Q: The target is a DegV family EDD domain-containing protein from a Chloroflexota bacterium.

Target sequence: MIRLVTDSTAHFLDPDFPRKHNISVVPLTVHFGAKAFKEGVDLSSEEFFKRLDESDVMPTAHAPALDSFSAVYADLAKPGDEIISIHISSKLSRTLHHAKIASEPFAGRSKVHLIDSLSTSVGLGWLVEKAAFAAEAGSSSEDIVRLLRGFSHQL

Starting minibinder: SKYTLTADVRPLPGSDRALVDVSFRDADGRILARVEGEVLITPREDVSSDYVKREIAYGAFKFLHQ

Folding the sequences together gives this model.
């Protein structure tokens, strides 16, 4: 089985697309001082602005933690299954670097393909949608990886 | 509040895109971080609405500080 992973910078026109297509979304971490929140898990956009209005400290956004990637890969890595992990441009974020490090202990259990989308937001979401439809149509992981790398250079 | 995150959004006529100018400011109005660019909008989104502007601003914040 091909398992799809992306990060919470992806924007889907249908907000339920990840749930409907069994796509794991690794959350960015938002900090308000010493307090850390997982975007889309502990923190909605509405709650972000509420906290911003009350905050004495400047919030910051960070690539998903290594532990967040490790937890997702540990859950998905099964013999005979492959993971395709598609992320915000490495030119914009260290997210893919964190994904690479977190994937290394699982290499003997499952093949983890890491895709630099060279994009974010709607462009990233579009690539993830393409991967989901190709997997559902029975395409191999190799063909999907080739497709995604081709499309990322055209965005 | 001590900080504001806002988006100025200008639709491009005949297009599904808009020009955006997102800024993060302190209480004195000093720009702490800023990005200019284009975003994809649906034809029926009201880019003048506070909801749409806040969603655009929050989207930009997520990669402004990475």
């Amino acid at each position: 089985m091909i398992r799809l992973v992306t990060d919470s910078t992806a924007h889907f026109l249908d907000p339920d697309f990840p749930r409907k297509h069994n796509i794991s979304v690794v959350p960015l971490t938002v900090h308000f001082g010493a307090k850390a929140f997982k975007e889309g898990v502990d923190l909605s956009s509405e709650e972000f602005f509420k906290r911003l209005d009350e905050s004495d400290v400047m919030p910051t956004a960070h690539a998903p933690a290594l532990d967040s990637f490790s937890a997702v890969y540990a859950d998905l890595a099964k013999p005979g299954d492959e993971i395709i992990s598609i992320h915000i441009s490495s030119k914009l974020s260290r997210t893919l670097h964190h994904a690479k490090i977190a994937s290394e202990p699982f290499a003997g259990r499952s093949k983890v393909h890491l895709i630099d989308s060279l994009s974010t937001s709607v462009g990233l979401g579009w690539l993830v949608e393409k991967a989901a439809f190709a997997a559902e149509a029975g395409s191999s992981s190799e063909d999907i990886v080739r497709l995604l790398r081709g499309f990322s250079h055209q965005l | 509040s001590k900080y504001t995150l806002t988006a100025d959004v200008r639709p491009l006529p005949g297009s599904d895109r808009a020009l955006v100018d997102v800024s993060f400011r302190d209480a004195d109005g000093r720009i702490l971080a800023r990005v200019e660019g284009e975003v994809l909008i649906t034809p029926r989104e009201d880019v003048s609405s506070d909801y749409v502007k806040r969603e655009i601003a929050y989207g930009a914040f997520k990669f402004l500080h990475q």

All structures and effects on binding here are computed estimates, untested by experiment.

What does V39L + T42P + G59H do to the binder?

A: Predicted affinity increases, making this the incumbent. None of the old residues held a steady contact. Now L39 in strand 3 meets target S119, loop residue P42 rests on target W126, and H59 in the helix lies against target T9 and S121 while hydrogen-bonding to target E39. Filling unused surface probably helps, though the replacements share the credit.

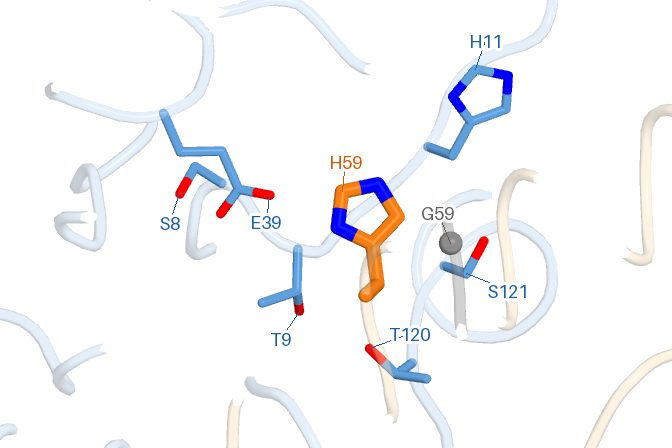
G59H near target T9, E39 and S121, with the old side chain gray, the new one orange and target residues blue. These views use one predicted model apiece and draw its polar contacts as dashes; the text counts only contacts that most of the models share.

Q: What about E38Q + H59Q + K62H?

A: Predicted affinity decreases sharply, and no reliable pose emerges. E38 in strand 3 only grazed target L118, but the helix's H59 and K62 both engaged target E39. A mostly neutral histidine is a poor substitute in lysine's salt bridge, which may contribute.

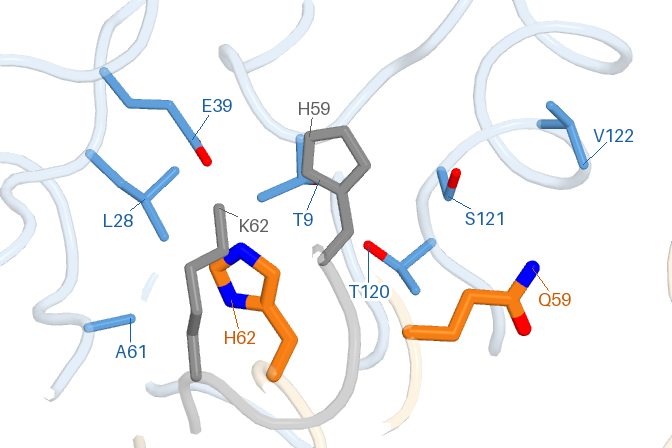
K62H and H59Q near target T9, E39 and S121.

Q: And L39F + Y51F + R54F?

A: The incumbent stays, as predicted affinity decreases. F39 leaves target S119 for S89, K91 and L92. In the helix, F51 still touches target H11 but lacks the hydroxyl that bonded to it, while F54 meets target F49 as arginine did. The added rings apparently fail to repay what is lost.

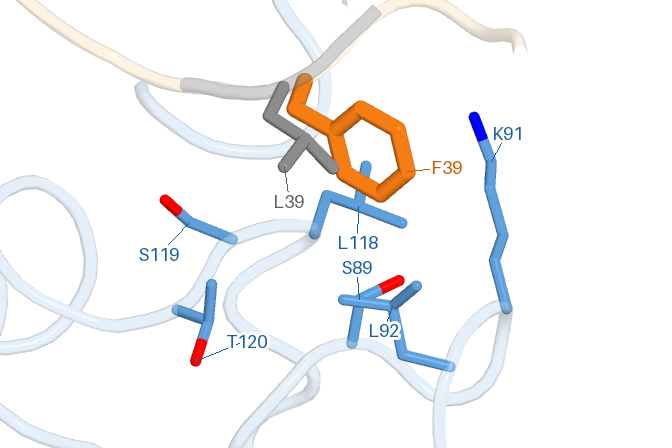
L39F near target S89, K91, L92 and S119.

Q: How does S1N + R17Y fare?

A: There is a large decrease in predicted affinity. At the binder's N-terminus, serine hydrogen-bonded to target D53, which asparagine hardly reaches. In strand 2, Y17 keeps arginine's bond to the backbone of target S152 but loses that to Q154. These modest losses do not clearly explain so large a drop.

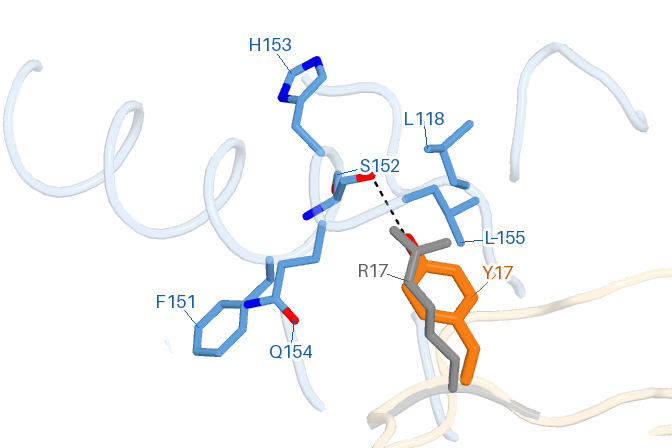
R17Y near target S152, Q154 and L155.

Q: What happens with P42F + Y58I + Q66M?

A: Predicted affinity decreases steeply. F42 spreads over target G123, W126, L127 and F151, and the terminal M66 trades target H62 for L28, A61, I88 and S93. In the helix, however, Y58 spanned target E39, S45, F48 and F49, hydrogen-bonding to E39, whereas I58 touches only F49. Position 58 may need reach and a polar tip.

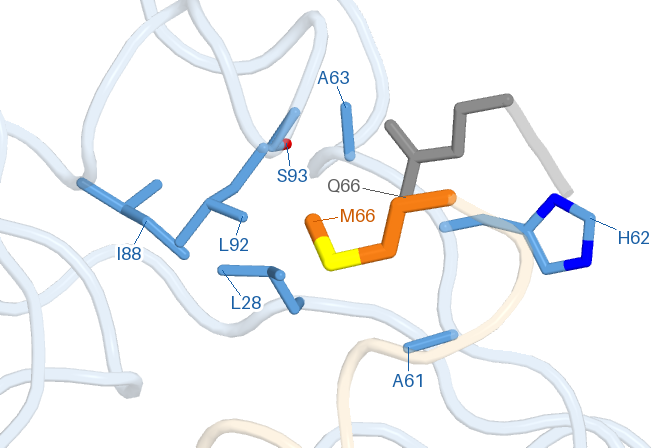
Q66M near target L28, A61, I88 and S93.

Q: What of Y51F + F63L + H65L?

A: Again predicted affinity decreases greatly. F51 loses the hydrogen bond to target H11, and L65 in the tail shifts from target M58 and T60 to M58 and P59. The helix's F63 covered target T9, L28, I88, L92 and S93, but leucine retains just L92, suggesting it underfills this largely hydrophobic patch.

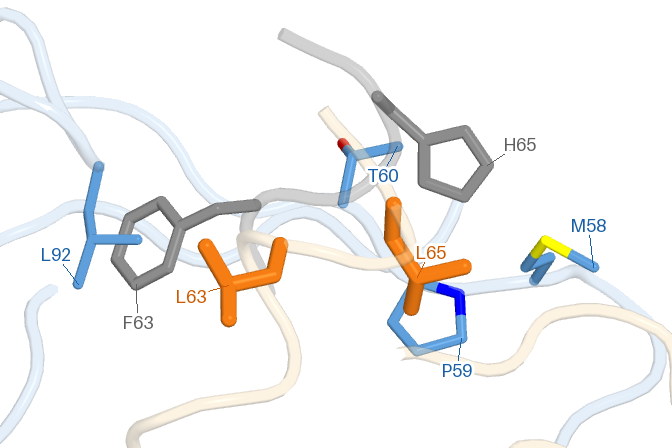
F63L and H65L near target M58, P59, T60 and L92, with the old binder laid onto the new pose.

Q: And Y58R + H65N?

A: Predicted affinity increases, and both replacements carry forward. R58 gives up tyrosine's contacts with target E39 and F48 but stays against F49 and hydrogen-bonds to S45. Its long chain and polar tip plausibly suit this mixed surface. N65 keeps target T60 and exchanges contact with M58 for a bond to the backbone of P59. Either replacement could be responsible.

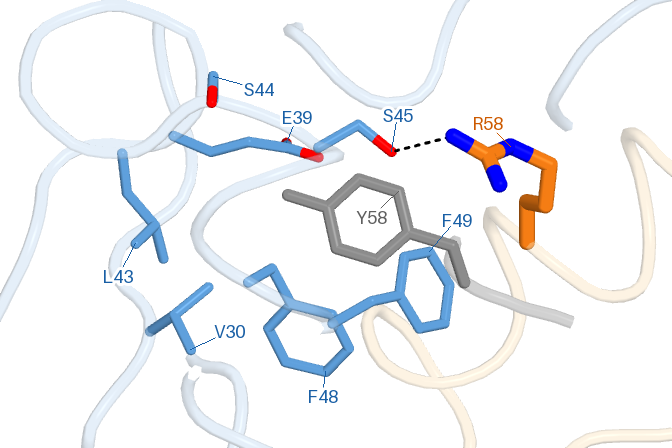
Y58R near target E39, S45, F48 and F49.

Q: What does D16N + K62P do?

A: It decreases predicted affinity. Loop residue 16 moves from brushing target F151 to resting on W126. P62 holds no steady contact, whereas lysine formed a salt bridge with target E39, touched T9 and bonded to the backbone of S8. Proline also tends to disrupt helices, making it the likelier cause.

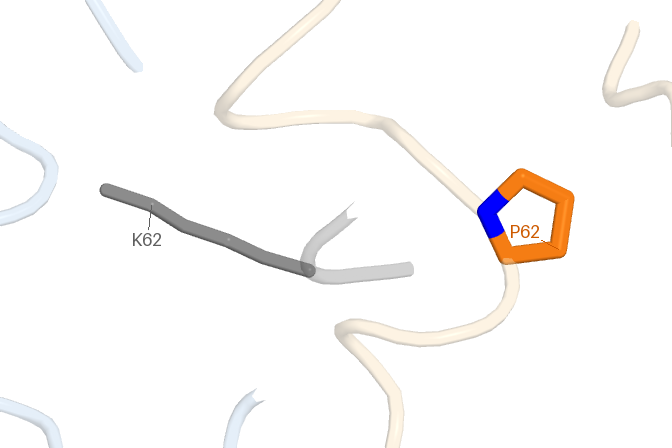
K62P, with the old binder laid onto the new pose and no target residue close enough to draw.

Q: How about Y3T + L40F?

A: A large decrease in predicted affinity follows. Y3, in the opening loop, lay against target L52 and bonded to the backbone of M58. Threonine does neither, and binder S1 and K2 also lose hydrogen bonds. In strand 3, F40 keeps leucine's backbone bonds to target L118 and S119 and adds contact with W126 and L127, apparently without compensating.

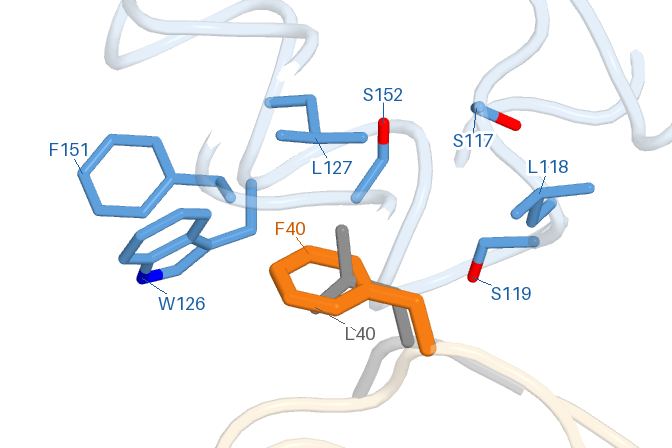
L40F near target L118, S119, W126, L127 and F151.

Q: And L40A + H59F + F63Q?

A: Predicted affinity decreases drastically, with no dependable pose to inspect. Alanine shortens the side chain that reached target F151, F59 cannot make histidine's hydrogen bond to the backbone of target T9, and Q63 puts a polar group where a ring met target I88 and L92. Any of these could matter.

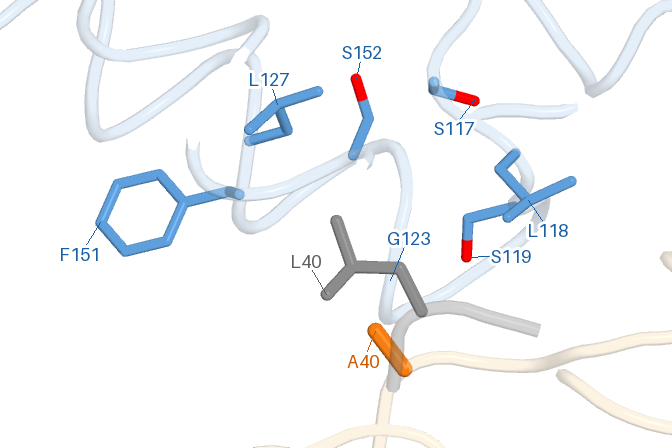
L40A near target S119, L127 and F151, with the variant laid onto the earlier design's pose.

Q: What comes of Y3W + L40W + I41F?

A: Predicted affinity decreases. W3 covers target L52, D56, V57 and M58 but bonds to the backbone of S55 instead of M58. W40 adds target W126 and L127, while strand residue 41 remains marginal near target S119. Binder K2 loses its bonds to target E54 and S55, so extra bulk may unsettle neighbors.

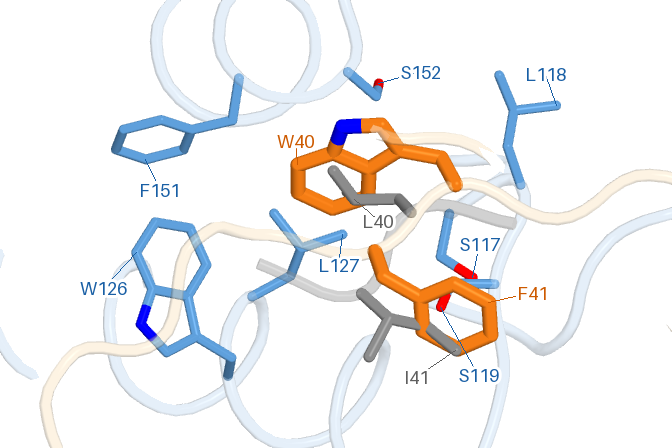
L40W and I41F near target S119, W126, L127 and F151.

Q: What about V35E + K62Y?

A: The result is a decrease in predicted affinity. Strand residue 35 loses its faint touch on target L92. Y62 reaches target L28, A61 and I88 and hydrogen-bonds to E39, but cannot form a salt bridge. Together with the histidine and proline variants, this suggests that positive charge matters here.

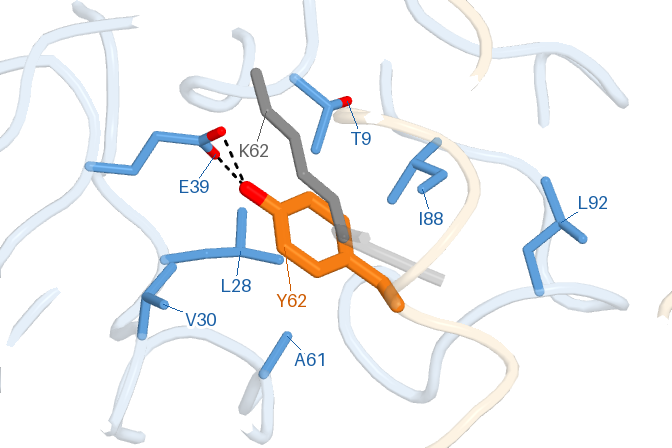
K62Y near target L28, E39, A61 and I88.

Q: And F24L + R58Y + N65D?

A: Predicted affinity is essentially unchanged, and the incumbent stays. L24 in strand 2 keeps target M58 but loses L52. Y58 regains target E39 and F48, while D65 leaves target P59 and T60 to bond with S93 and the backbones of A63 and R94. Gains and losses may cancel, and tyrosine still looks workable at 58.

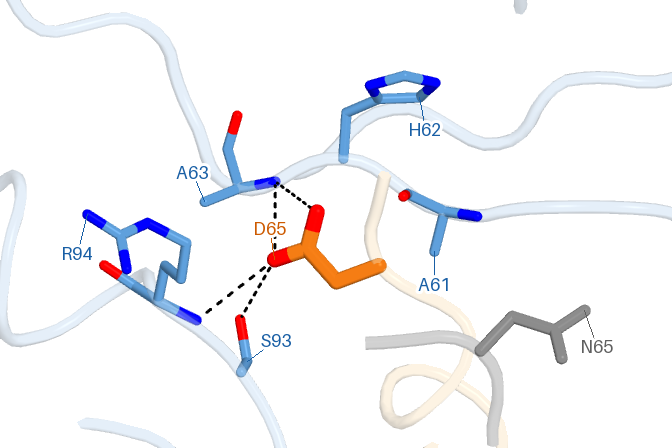
N65D near target H62, A63, S93 and R94, with the old binder laid onto the new pose.

Q: How does L39M + F61E turn out?

A: Predicted affinity decreases by a wide margin. M39 swaps target S119 for L92. In the helix, F61 sat against target V30 and F48, whereas glutamate loses V30 and brings negative charge close to target E39. Repulsion and poorer hydrophobic packing are plausible causes, and binder N65 loses its contacts too.

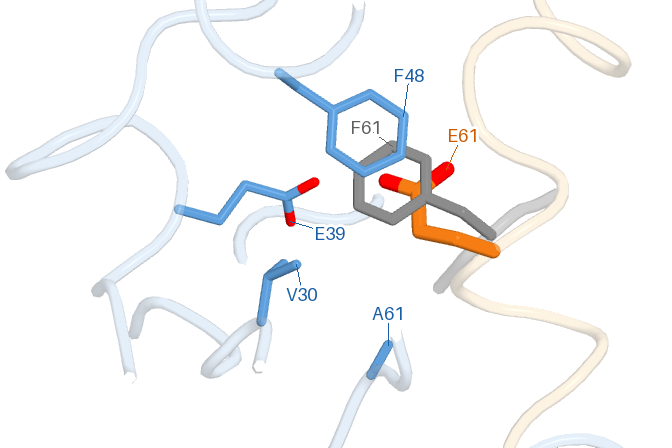
F61E near target V30, E39 and F48.

Q: What about Y3F + L32M + P42F?

A: This brings a strong decrease in predicted affinity. F3 touches target L52, D56, V57 and M58 but has no hydroxyl for the bond to M58's backbone. Strand residue 32 loses target M58, and F42 adds target G123 alongside W126. The missing hydroxyl may matter, though the earlier F42 design also fared poorly.

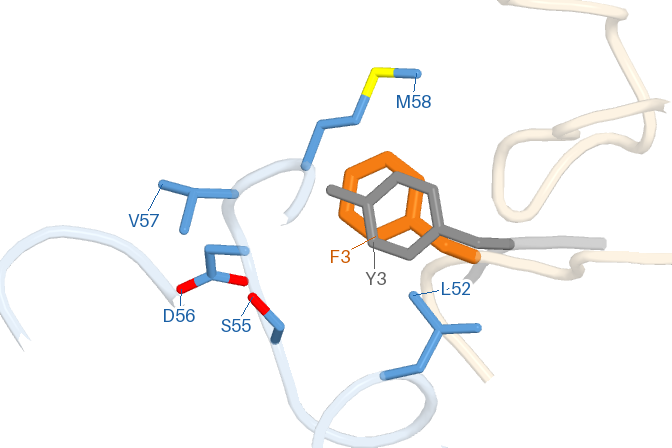
Y3F near target L52, D56, V57 and M58.

Q: And Y3E + L39F + F61L?

A: Predicted affinity decreases heavily, and the pose is too uncertain to read. The replacements remove the rings that met target L52 and V30, and enlarge the residue beside target S119. Glutamate at 3 may also sit poorly near the target's acidic D53 and D56.

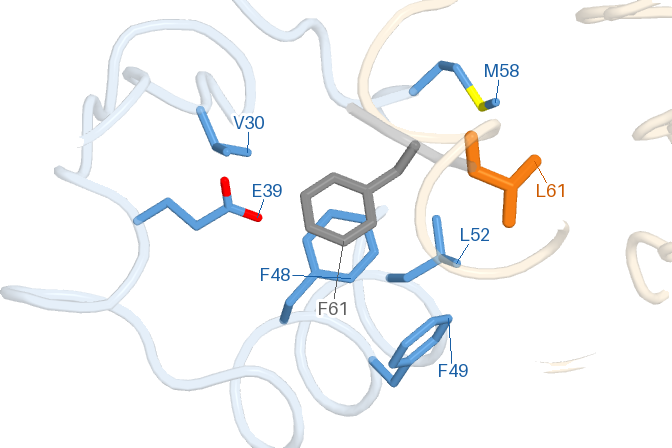
F61L near target V30, F48 and L52.

Q: What does Y3I + E38Y + Q66A give?

A: Another large decrease in predicted affinity, also without a trustworthy pose. Isoleucine lacks tyrosine's ring and hydroxyl, Y38 adds bulk where there was little contact, and alanine removes the glutamine that met target A61 and S93. Losing Y3 is a recurring suspect, but is never tested alone.

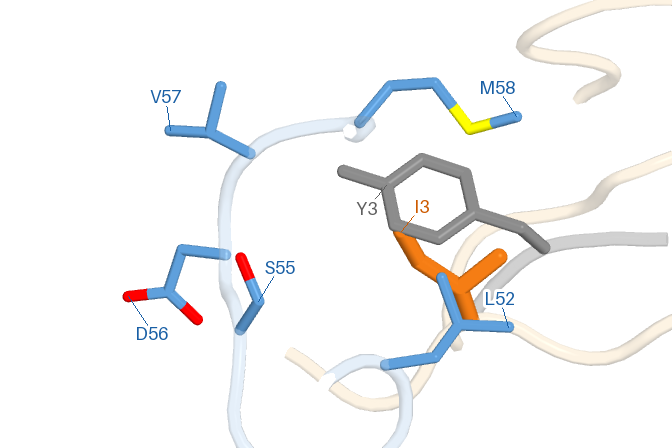
Y3I near target L52, V57 and M58.

Q: How about P42D + V52I + Q66P?

A: Predicted affinity increases, giving a new incumbent. D42 keeps target W126 and adds V122, helix residue 52 moves from target V122 to H11, and P66 leaves target A61 and S93 for H62. At the far end, binder K2 gains a backbone bond with target D53. Small adjustments in fit may add up, but the contacts single out no cause.

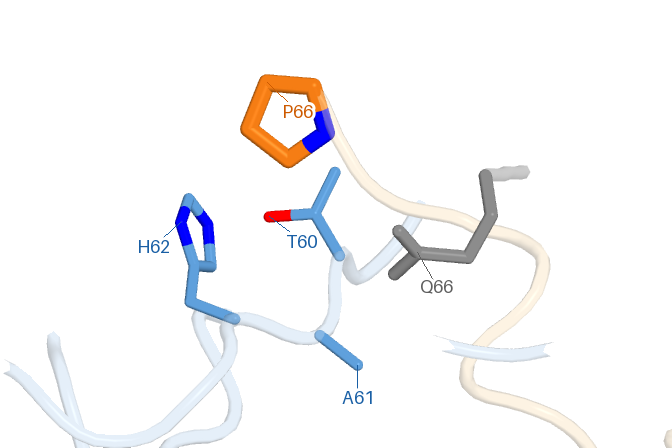
Q66P near target T60, A61 and H62, with the old binder laid onto the new pose.

Q: And A33R + D42P + F61L?

A: Predicted affinity decreases substantially, and the pose shifts. R33 in strand 3 gains target M58, where alanine had no steady contact, and P42 loses target V122. L61 keeps target F48 but abandons V30, T60 and A61 for L52 and M58. Since proline at 42 served earlier incumbents, losing the ring at 61 is a likelier cause.

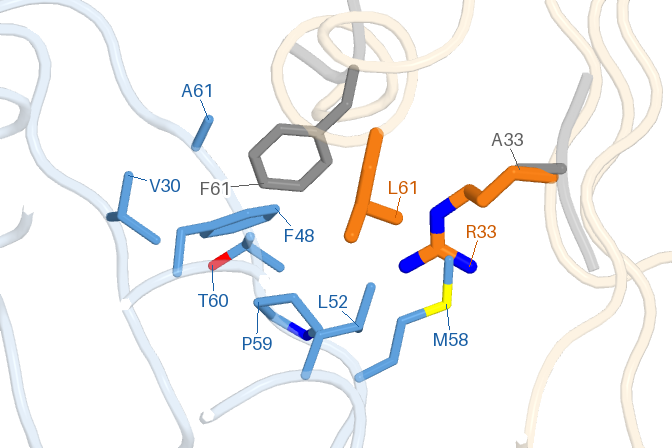
F61L and A33R near target V30, F48, L52 and M58.

Q: Which design is best overall?

A: The incumbent from round 18, whose predicted affinity is far above the start's and whose modeled interface is confident. It carries V39L + T42D + V52I + Y58R + G59H + H65N + Q66P.

Final sequence: SKYTLTADVRPLPGSDRALVDVSFRDADGRILARVEGELLIDPREDVSSDYIKREIARHAFKFLNP

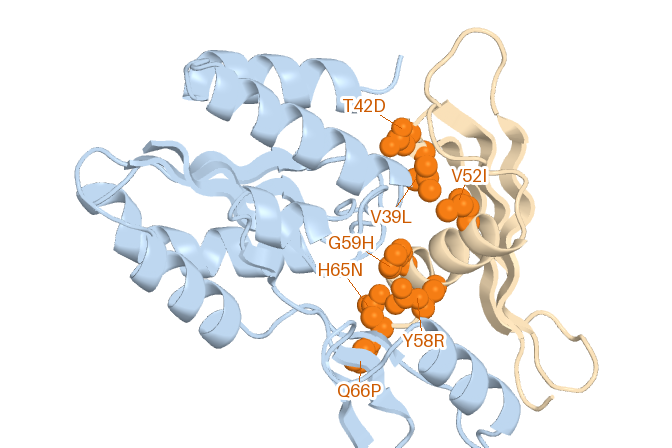
The final complex, with the target pale blue, the binder pale orange and side chains that differ from the start as orange spheres.

Q: What does this target want from a binder?

A: The predictions favor a helix that combines aromatic packing with polar anchors. Binder F61 covers target V30 and F48, and K62 pairs with target E39. H59 hydrogen-bonds at target T9 and S121, while position 58 suits a long, polar-tipped residue, arginine or tyrosine, beside target S45 and F49. Keeping F63 and Y51 is also favored.

Outside the helix, they favor binder Y3, with ring and hydroxyl, against target L52 and M58, and leucines at 39 and 40 along target S119, with a compact residue at 42 beside target W126.

They disfavor shrinking the aromatic anchors, removing the charge at 62, putting an acid at 61 near target E39, and adding rings at 39, 40 or 42 merely to touch more surface. Because every round combines replacements, each of these preferences remains an inference.